The target is a DUF910 family protein from Lactobacillales.

Target sequence: METLYDVQQLFKQFGMYIYVGARIYDIELMMIELKKLYEGQLVDRDTYLQARHILQREHRIEESRGKQKGID

Starting nanobody binder, numbered sequentially along the chain: QVQLQESGGGLVQAGGSLRLSCAASGRNFTIPLAGWYRQAPGKEREFVATILLLGTTNYADSVKGRFTISRDNAKNTVYLQMNSLKPEDTAVYYCAALVVYVIGGSYGGKGSEYWGQGTQVTVSS

Structure prediction before any mutation:
């Protein structure tokens, strides 16, 4: 597991689709849902840590790219 | 259907502080992005601050260092702590949120914008 795409495929295995219109929102939601899968024992520790590392990396990249301005 | 309710506005002397709250009510939703906007009489509505679900913030230059946006995800509530208030901060303050509905752990597409009714903040000299 190396990319954001691989994390998205992990969620797809559970029938979960996380796409809400901006990459930063999708990443933050995936971080929340990944933790729920781990706490519910649906993914093992190694899968959780690999996916979490990828999401944290991608989150830092998206935060650095710009300001999240307005809802409007 | 989500509703946003602001509270905490009022009259305060220059240099004073106020804390605004915005409570979101409804079922099966999350708020990826929330924020505060304000509109003074005769002026266009302006951006004040935003906050992402995990806490990343952005501020208008005119309020940096004086205002702090925060959120409590367990309560679905967004706050604006306003310190060192000036007469030019006088406005109606609006809470706004991008709301996404959740079904079975999946998120049902692009979020929708919701706005509160506004709360008046008046700063006297």
């Amino acid at each position: 597991m190396e990319t954001l795409y691989d994390v998205q495929q992990l969620f797809k295995q559970f029938g979960m689709y996380i796409y809400v219109g901006a990459r930063i929102y999708d990443i933050e939601l995936m971080m929340i849902e990944l933790k729920k899968l781990y706490e519910g024992q649906l993914v093992d520790r190694d899968t959780y840590l690999q996916a979490r590392h990828i999401l944290q990396r991608e989150h830092r990249i998206e935060e650095s790219r710009g300001k999240q301005k307005g809802i409007d | 259907q989500v509703q946003l309710q602001e509270s905490g506005g009022g009259l305060v002397q220059a240099g004073g502080s106020l804390r605004l709250s915005c409570a979101a009510s409804g079922r099966n939703f999350t708020i990826p992005l929330a924020g505060w906007y304000r509109q003074a009489p005769g002026k266009e509505r302006e951006f004040v601050a935003t906050i992402l679900l995990l806490g990343t913030t952005n501020y208008a230059d005119s309020v940096k260092g004086r205002f702090t946006i925060s959120r409590d995800n367990a309560k679905n509530t967004v706050y604006l702590q306003m310190n060192s208030l000036k007469p030019e901060d006088t406005a109606v303050y609006y809470c706004a949120a991008l709301v996404v509905y959740v079904i079975g752990g999946s998120y049902g597409g692009k979020g929708s914008e919701y706005w509160g009714q506004g709360t008046q903040v008046t700063v006297s000299s």

Every structure and outcome here is a computed prediction, not a laboratory measurement.

The first mutant, p.Leu54His + p.Leu98Val, is predicted to diminish binding sharply. In the starting binder, Leu54 in CDR2 lies against the target's helical residues Glu28, Met31 and Ile32, while Leu98 in CDR3 rests on target Tyr25. Histidine brings a polar ring to a largely hydrophobic patch, and valine has less reach than leucine. Either could be responsible, and the mutant has no reliable modelled pose to inspect.

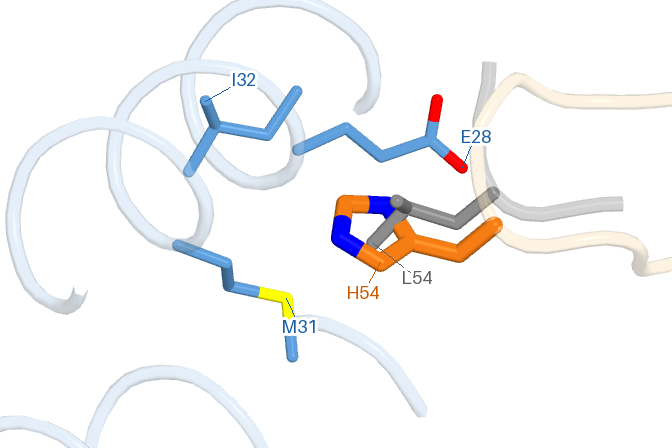
The p.Leu54His substitution, with the old side chain in gray, the new one in orange, and target Glu28, Met31 and Ile32 in blue. Dashes in these pictures mark polar contacts in a single prediction; some don't hold up in repeat predictions, and the text doesn't count them.

With p.Leu54Tyr alone, predicted affinity falls far below that of the starting design. The binder can no longer be placed with confidence, so the new contacts are unknown. Leucine probably fits the surface of target Met31 and Ile32 better than a long, rigid aromatic side chain does.

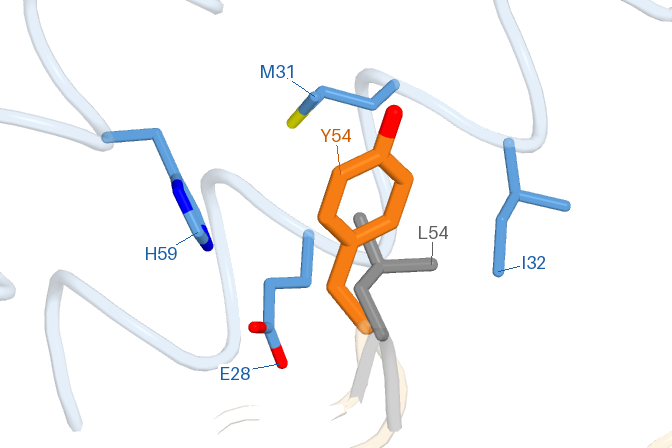
The p.Leu54Tyr substitution beside target Glu28, Met31, Ile32 and His59.

In CDR1, p.Ala34Trp is expected to hurt badly. The binder's Ala34 only grazes target Ile71, and the mutant yields no dependable pose. A light contact need not mean spare room: binder Leu33, Tyr37 and Ala96 already gather around that isoleucine, and an indole ring may crowd them.

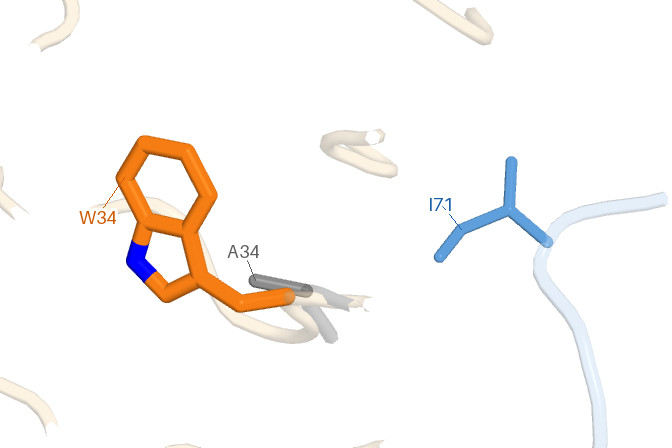
The p.Ala34Trp mutant laid onto the earlier design's pose, with target Ile71.

Predicted binding is essentially unchanged by p.Gly109Trp in CDR3. Like the glycine, the tryptophan merely brushes target Tyr19 and Val20, so its large surface finds little to cover. A close approach between the negative charges of binder Glu113 and target Asp72 disappears, without evident benefit. The starting sequence remains the best design so far.

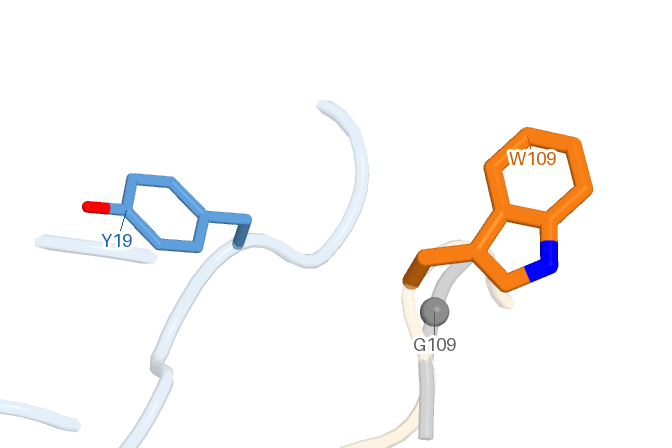
The p.Gly109Trp substitution near target Tyr19.

The pair p.Val102Leu + p.Gly108Val is predicted to boost binding. Binder position 102 makes no lasting target contact with either side chain, whereas Val108 now packs against target Tyr17, which glycine did not. Elsewhere, binder Leu53 gains packing on target Glu28, and binder Tyr107 loses it on target Ile18 and Val20. Covering an aromatic ring with valine is a plausible source of the gain, although neither substitution is tested alone. Both are carried forward.

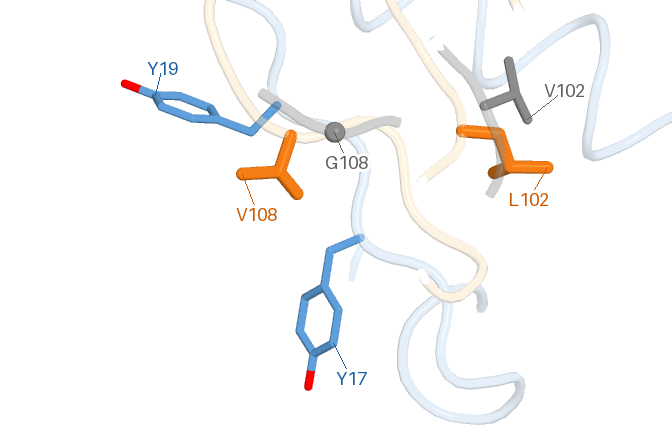
The p.Val102Leu + p.Gly108Val substitutions with target Tyr17 and Tyr19.

Against this new best design so far, p.Leu53Phe + p.Tyr107Asp + p.Glu113Asp greatly reduces predicted binding. Beforehand, binder Leu53 sits on target Glu28, Leu29 and Ile32, and binder Glu113 on target Ile71 and Asp72. Binder Tyr107 lies against target Leu29 and hydrogen bonds to target Glu33. The mutant has no trustworthy pose. Swapping the tyrosine ring for a negative charge near a glutamate looks unfavorable, but the other substitutions may contribute.

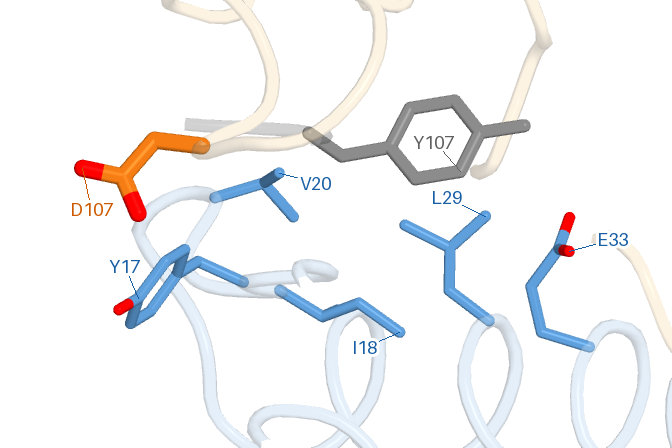
The p.Tyr107Asp substitution laid onto the earlier design's pose, among target Tyr17, Ile18, Val20, Leu29 and Glu33.

Predicted affinity falls with p.Leu54Val + p.Leu98Thr + p.Val108Ile. Binder Val54 keeps contact with target Glu28 and Met31 and picks up His59, but gives up target Ile32 and the backbone hydrogen bond to Glu28. Binder Thr98 hardly reaches target Tyr25, while binder Ile108 meets target Tyr17 as valine did. The shorter side chains at 54 and 98 are the likelier causes, and the mutant is set aside.

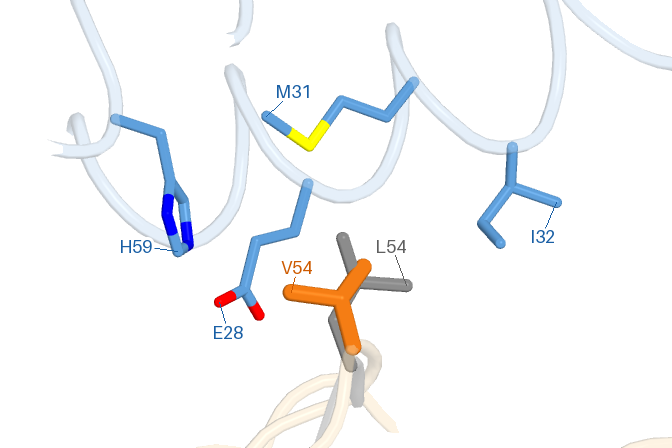
The p.Leu54Val substitution with target Glu28, Met31, Ile32 and His59.

The mutant p.Thr50Leu + p.Gly105Val + p.Glu113Tyr is predicted to be very harmful. Thr50 in the binder's CDR2 hydrogen bonds to target Gln68, and leucine, which has no hydroxyl, loses that bond. Binder Tyr113 retains target Ile71 but not Asp72, and binder Leu52 comes away from target Tyr25. New packing between binder Val105 and target Met16 apparently cannot offset these losses, whose separate costs are unknown.

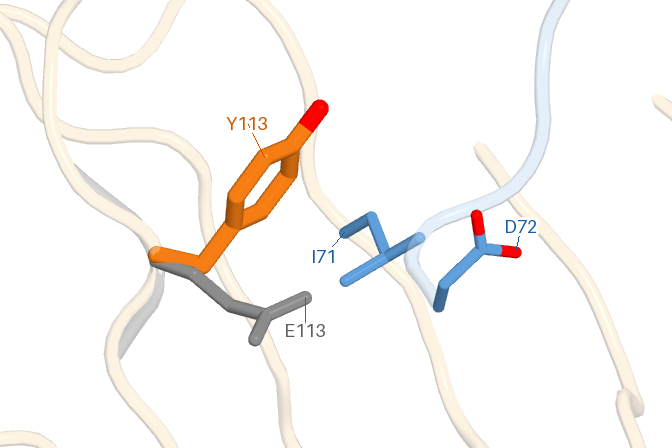
The p.Glu113Tyr substitution beside target Ile71 and Asp72.

A single CDR1 substitution, p.Leu33Arg, is expected to hurt. The leucine spans target Tyr25, Gln68 and Ile71, whereas arginine holds only Tyr25, adding a hydrogen bond to it. Binder Leu52 also loses target Tyr25 and Gln68, and binder Ala96 loses target Ile71. A charged group seems to unsettle this hydrophobic cluster by more than its hydrogen bond repays.

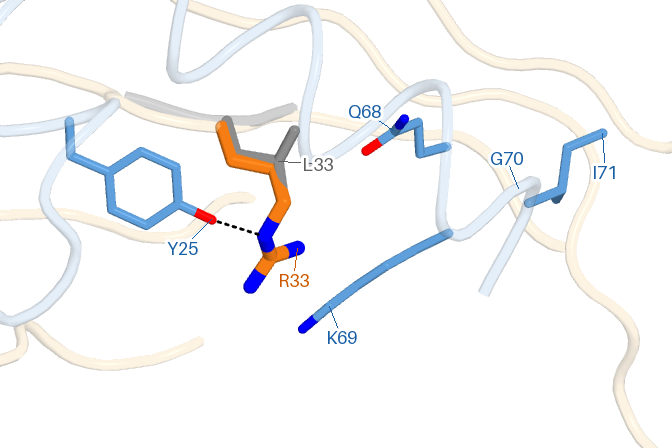
The p.Leu33Arg substitution among target Tyr25, Gln68, Lys69, Gly70 and Ile71.

For p.Leu54Ile + p.Val100Leu + p.Tyr107Glu, predicted binding is severely reduced. No convincing pose emerges to show what becomes of the contacts of binder position 54 with the target helix, or of position 100 with target Val20. Once again an acid replaces binder Tyr107 near target Glu33, so lost packing and charge repulsion are reasonable suspects, though neither is isolated.

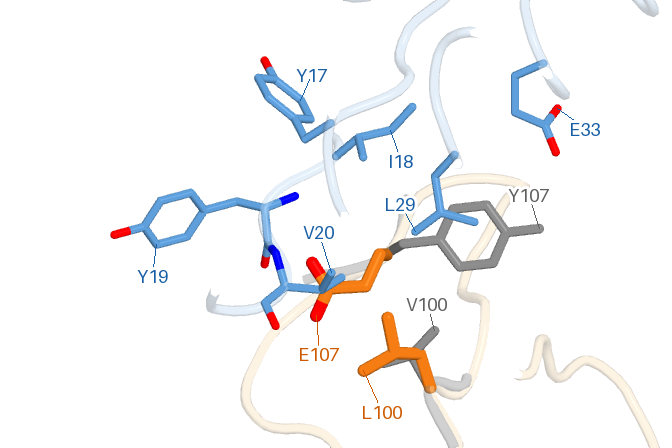
The p.Val100Leu + p.Tyr107Glu substitutions laid onto the earlier design's pose, with target Tyr17, Ile18, Tyr19, Val20, Leu29 and Glu33.

Changing consecutive CDR2 residues with p.Leu52Arg + p.Leu53Arg + p.Leu54Tyr is predicted to diminish binding. Binder Arg52 forms salt bridges with target Glu28 and Glu63. However, binder Arg53 keeps only target Ile32, binder Tyr54 touches target Glu28 and Met31 but misses Ile32, and both lose their backbone hydrogen bonds to Glu28. Binder Thr30 also leaves target Leu29. The poorer fit along the helix may outweigh the new charge pairing, but a combined outcome cannot grade each substitution.

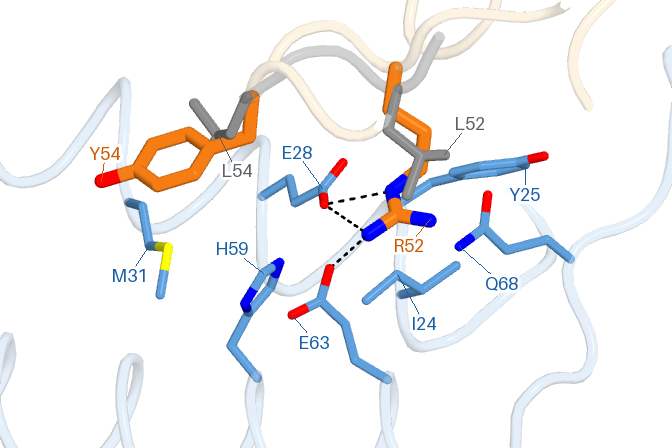
The p.Leu52Arg + p.Leu54Tyr substitutions with target Ile24, Tyr25, Glu28, Met31, His59, Glu63 and Gln68.

With p.Gly111Trp in CDR3, predicted affinity rises. Where glycine only skimmed target Val20, tryptophan spreads over target Val20, Gly21, Ala22 and Tyr25. The loop adjusts: binder Leu98, Val100 and Tyr107 gain contacts with target Ile71, Leu29 and Ile18, respectively, while backbone hydrogen bonds to target Tyr19 and the packing of binder Val108 on target Tyr17 are lost. Unlike at position 109, the indole finds a surface to cover, which probably pays for those losses. This mutant becomes the best design so far.

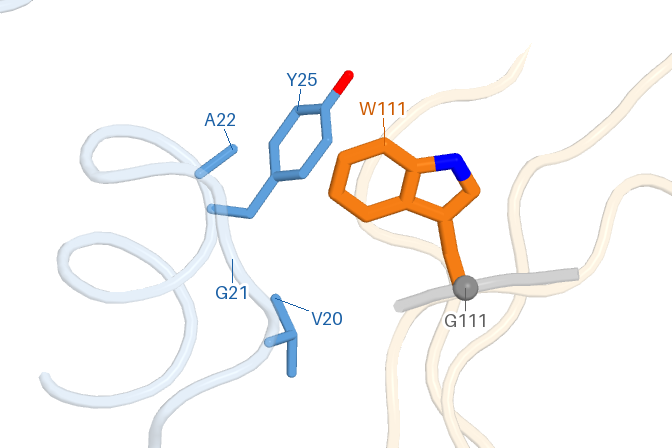
The p.Gly111Trp substitution with target Val20, Gly21, Ala22 and Tyr25.

Next, p.Leu52Arg + p.Leu98Ala + p.Trp111Pro is expected to help. Binder Arg52 packs along target Ile24, Tyr25 and Glu28, forms salt bridges with target Glu28 and Glu63, and hydrogen bonds to target Gln68. Arginine suits such a site, offering a hydrocarbon stem in place of leucine and a positive tip for the acids, and this time the neighboring leucines remain.

Binder Ala98 retains just a faint contact with target Ile71, and binder Pro111 rests only on target Tyr25. Binder Tyr107 and Gly109 recover their backbone hydrogen bonds with target Tyr19, although the hydrogen bonds from binder Leu54 to target Glu28 and from binder Tyr107 to target Glu33 disappear. The salt bridges and restored backbone pairing could both contribute, and all three substitutions are carried forward.

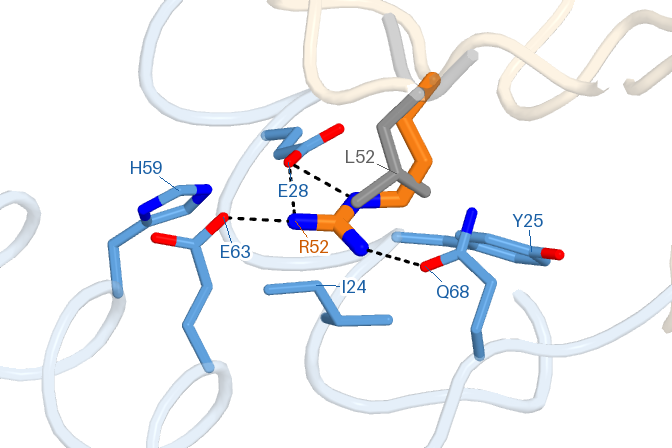
The p.Leu52Arg substitution among target Ile24, Tyr25, Glu28, His59, Glu63 and Gln68.

On that background, p.Val108Leu is predicted to be harmless but no real help. Leucine reaches target Tyr19 as well as Tyr17, and binder Tyr107 regains its hydrogen bond to target Glu33, while binder Asn58 loses target Gln68. Either aliphatic side chain seems adequate here, and the best design so far keeps valine.

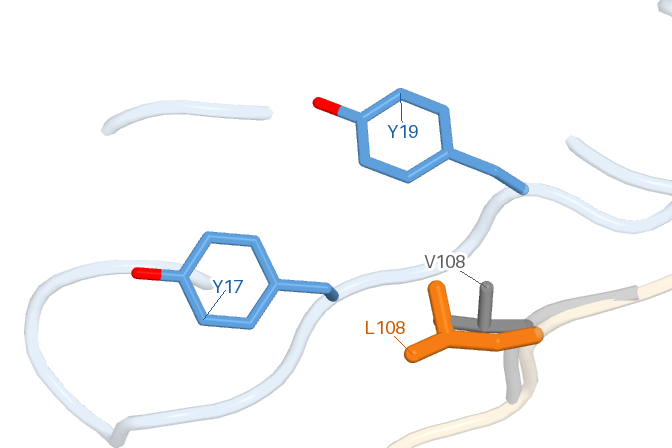
The p.Val108Leu substitution beside target Tyr17 and Tyr19.

Predicted affinity falls steeply with p.Tyr107Leu + p.Pro111Leu. The contacts do not explain this: binder Leu107 keeps the backbone bonds to target Tyr17 and Tyr19 and the packing on target Leu29 and Glu33, and binder Leu111 touches target Val20 in addition to Tyr25. The aromatic ring, or the restraint that proline puts on the loop, may matter in ways that contacts alone miss.

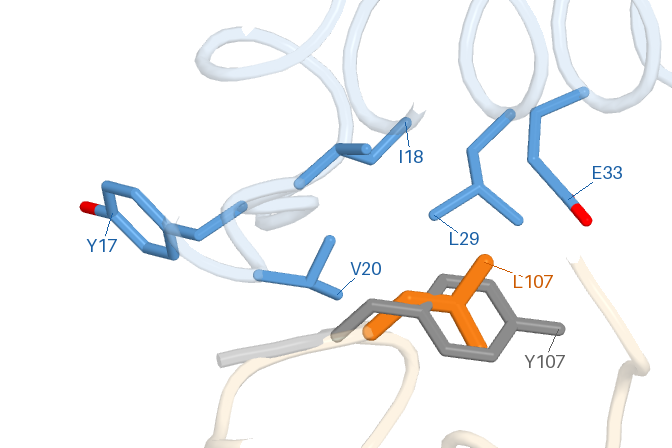
The p.Tyr107Leu substitution with target Tyr17, Ile18, Val20, Leu29 and Glu33.

Back in CDR1, p.Leu33Trp is predicted to diminish binding greatly. Tryptophan preserves leucine's contacts with target Tyr25 and Ile71 and adds target Gly70, but binder Asn58 parts from target Gln68 and binder Ala96 from target Ile71. Arginine at this position also cost the Ala96 contact, suggesting that side chains larger than leucine displace the target's C-terminal loop.

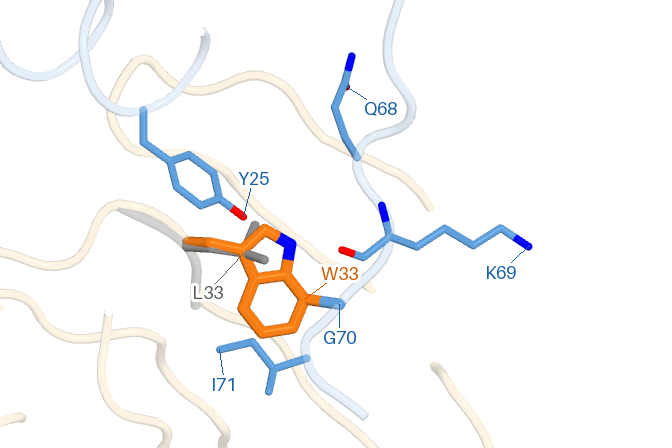
The p.Leu33Trp substitution among target Tyr25, Gln68, Lys69, Gly70 and Ile71.

With p.Arg52Leu + p.Asn58Ile, predicted binding is strongly reduced, and the pose is too uncertain to read. Leucine cannot form salt bridges with target Glu28 and Glu63, and isoleucine replaces the polar asparagine that lay against target Gln68. Earlier designs held a pose with Leu52, so the missing salt bridges may not be the whole explanation.

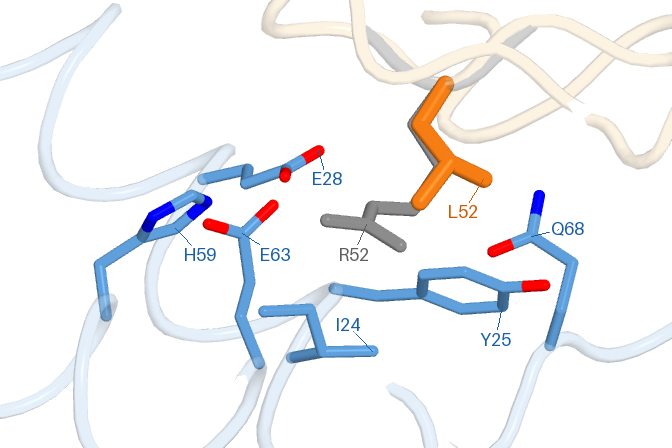
The p.Arg52Leu substitution laid onto the earlier design's pose, with target Ile24, Tyr25, Glu28, His59, Glu63 and Gln68.

The best design overall carries p.Leu52Arg + p.Leu98Ala + p.Val102Leu + p.Gly108Val + p.Gly111Pro. Its predicted binding is much improved over the start, and its interface is modelled with confidence.

Final sequence: QVQLQESGGGLVQAGGSLRLSCAASGRNFTIPLAGWYRQAPGKEREFVATIRLLGTTNYADSVKGRFTISRDNAKNTVYLQMNSLKPEDTAVYYCAAAVVYLIGGSYVGKPSEYWGQGTQVTVSS

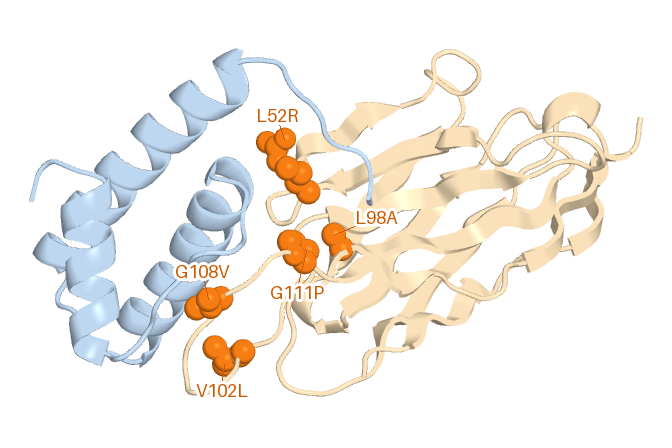
The final complex, with the target in pale blue, the binder in pale orange, and side chains that differ from the start as orange spheres.

Against this target, the predictions favor a CDR2 that combines charge pairing with close aliphatic packing. That means arginine at binder position 52, between target Glu28 and Glu63, and leucines at 53 and 54 over target Leu29, Met31 and Ile32. The favored design also keeps small polar residues at binder positions 50, 56 and 58, near target Glu63 and Gln68. In CDR1, leucine at 33 bridges target Tyr25 and Ile71, and alanine is preferred to tryptophan at 34.

In CDR3, the predictions favor tyrosine at 107 against target Leu29 and Glu33, in a loop whose backbone pairs with target Tyr17 and Tyr19. Valine or leucine suits binder position 108, and position 111 can reach target Tyr25 with tryptophan or, alongside binder Arg52 and Ala98, with proline. The predictions argue against extra bulk at 33, 34 and 54 and, less directly because the evidence comes from combined substitutions, against replacing binder Leu53 or Tyr107, particularly where that puts an acid beside target Glu33.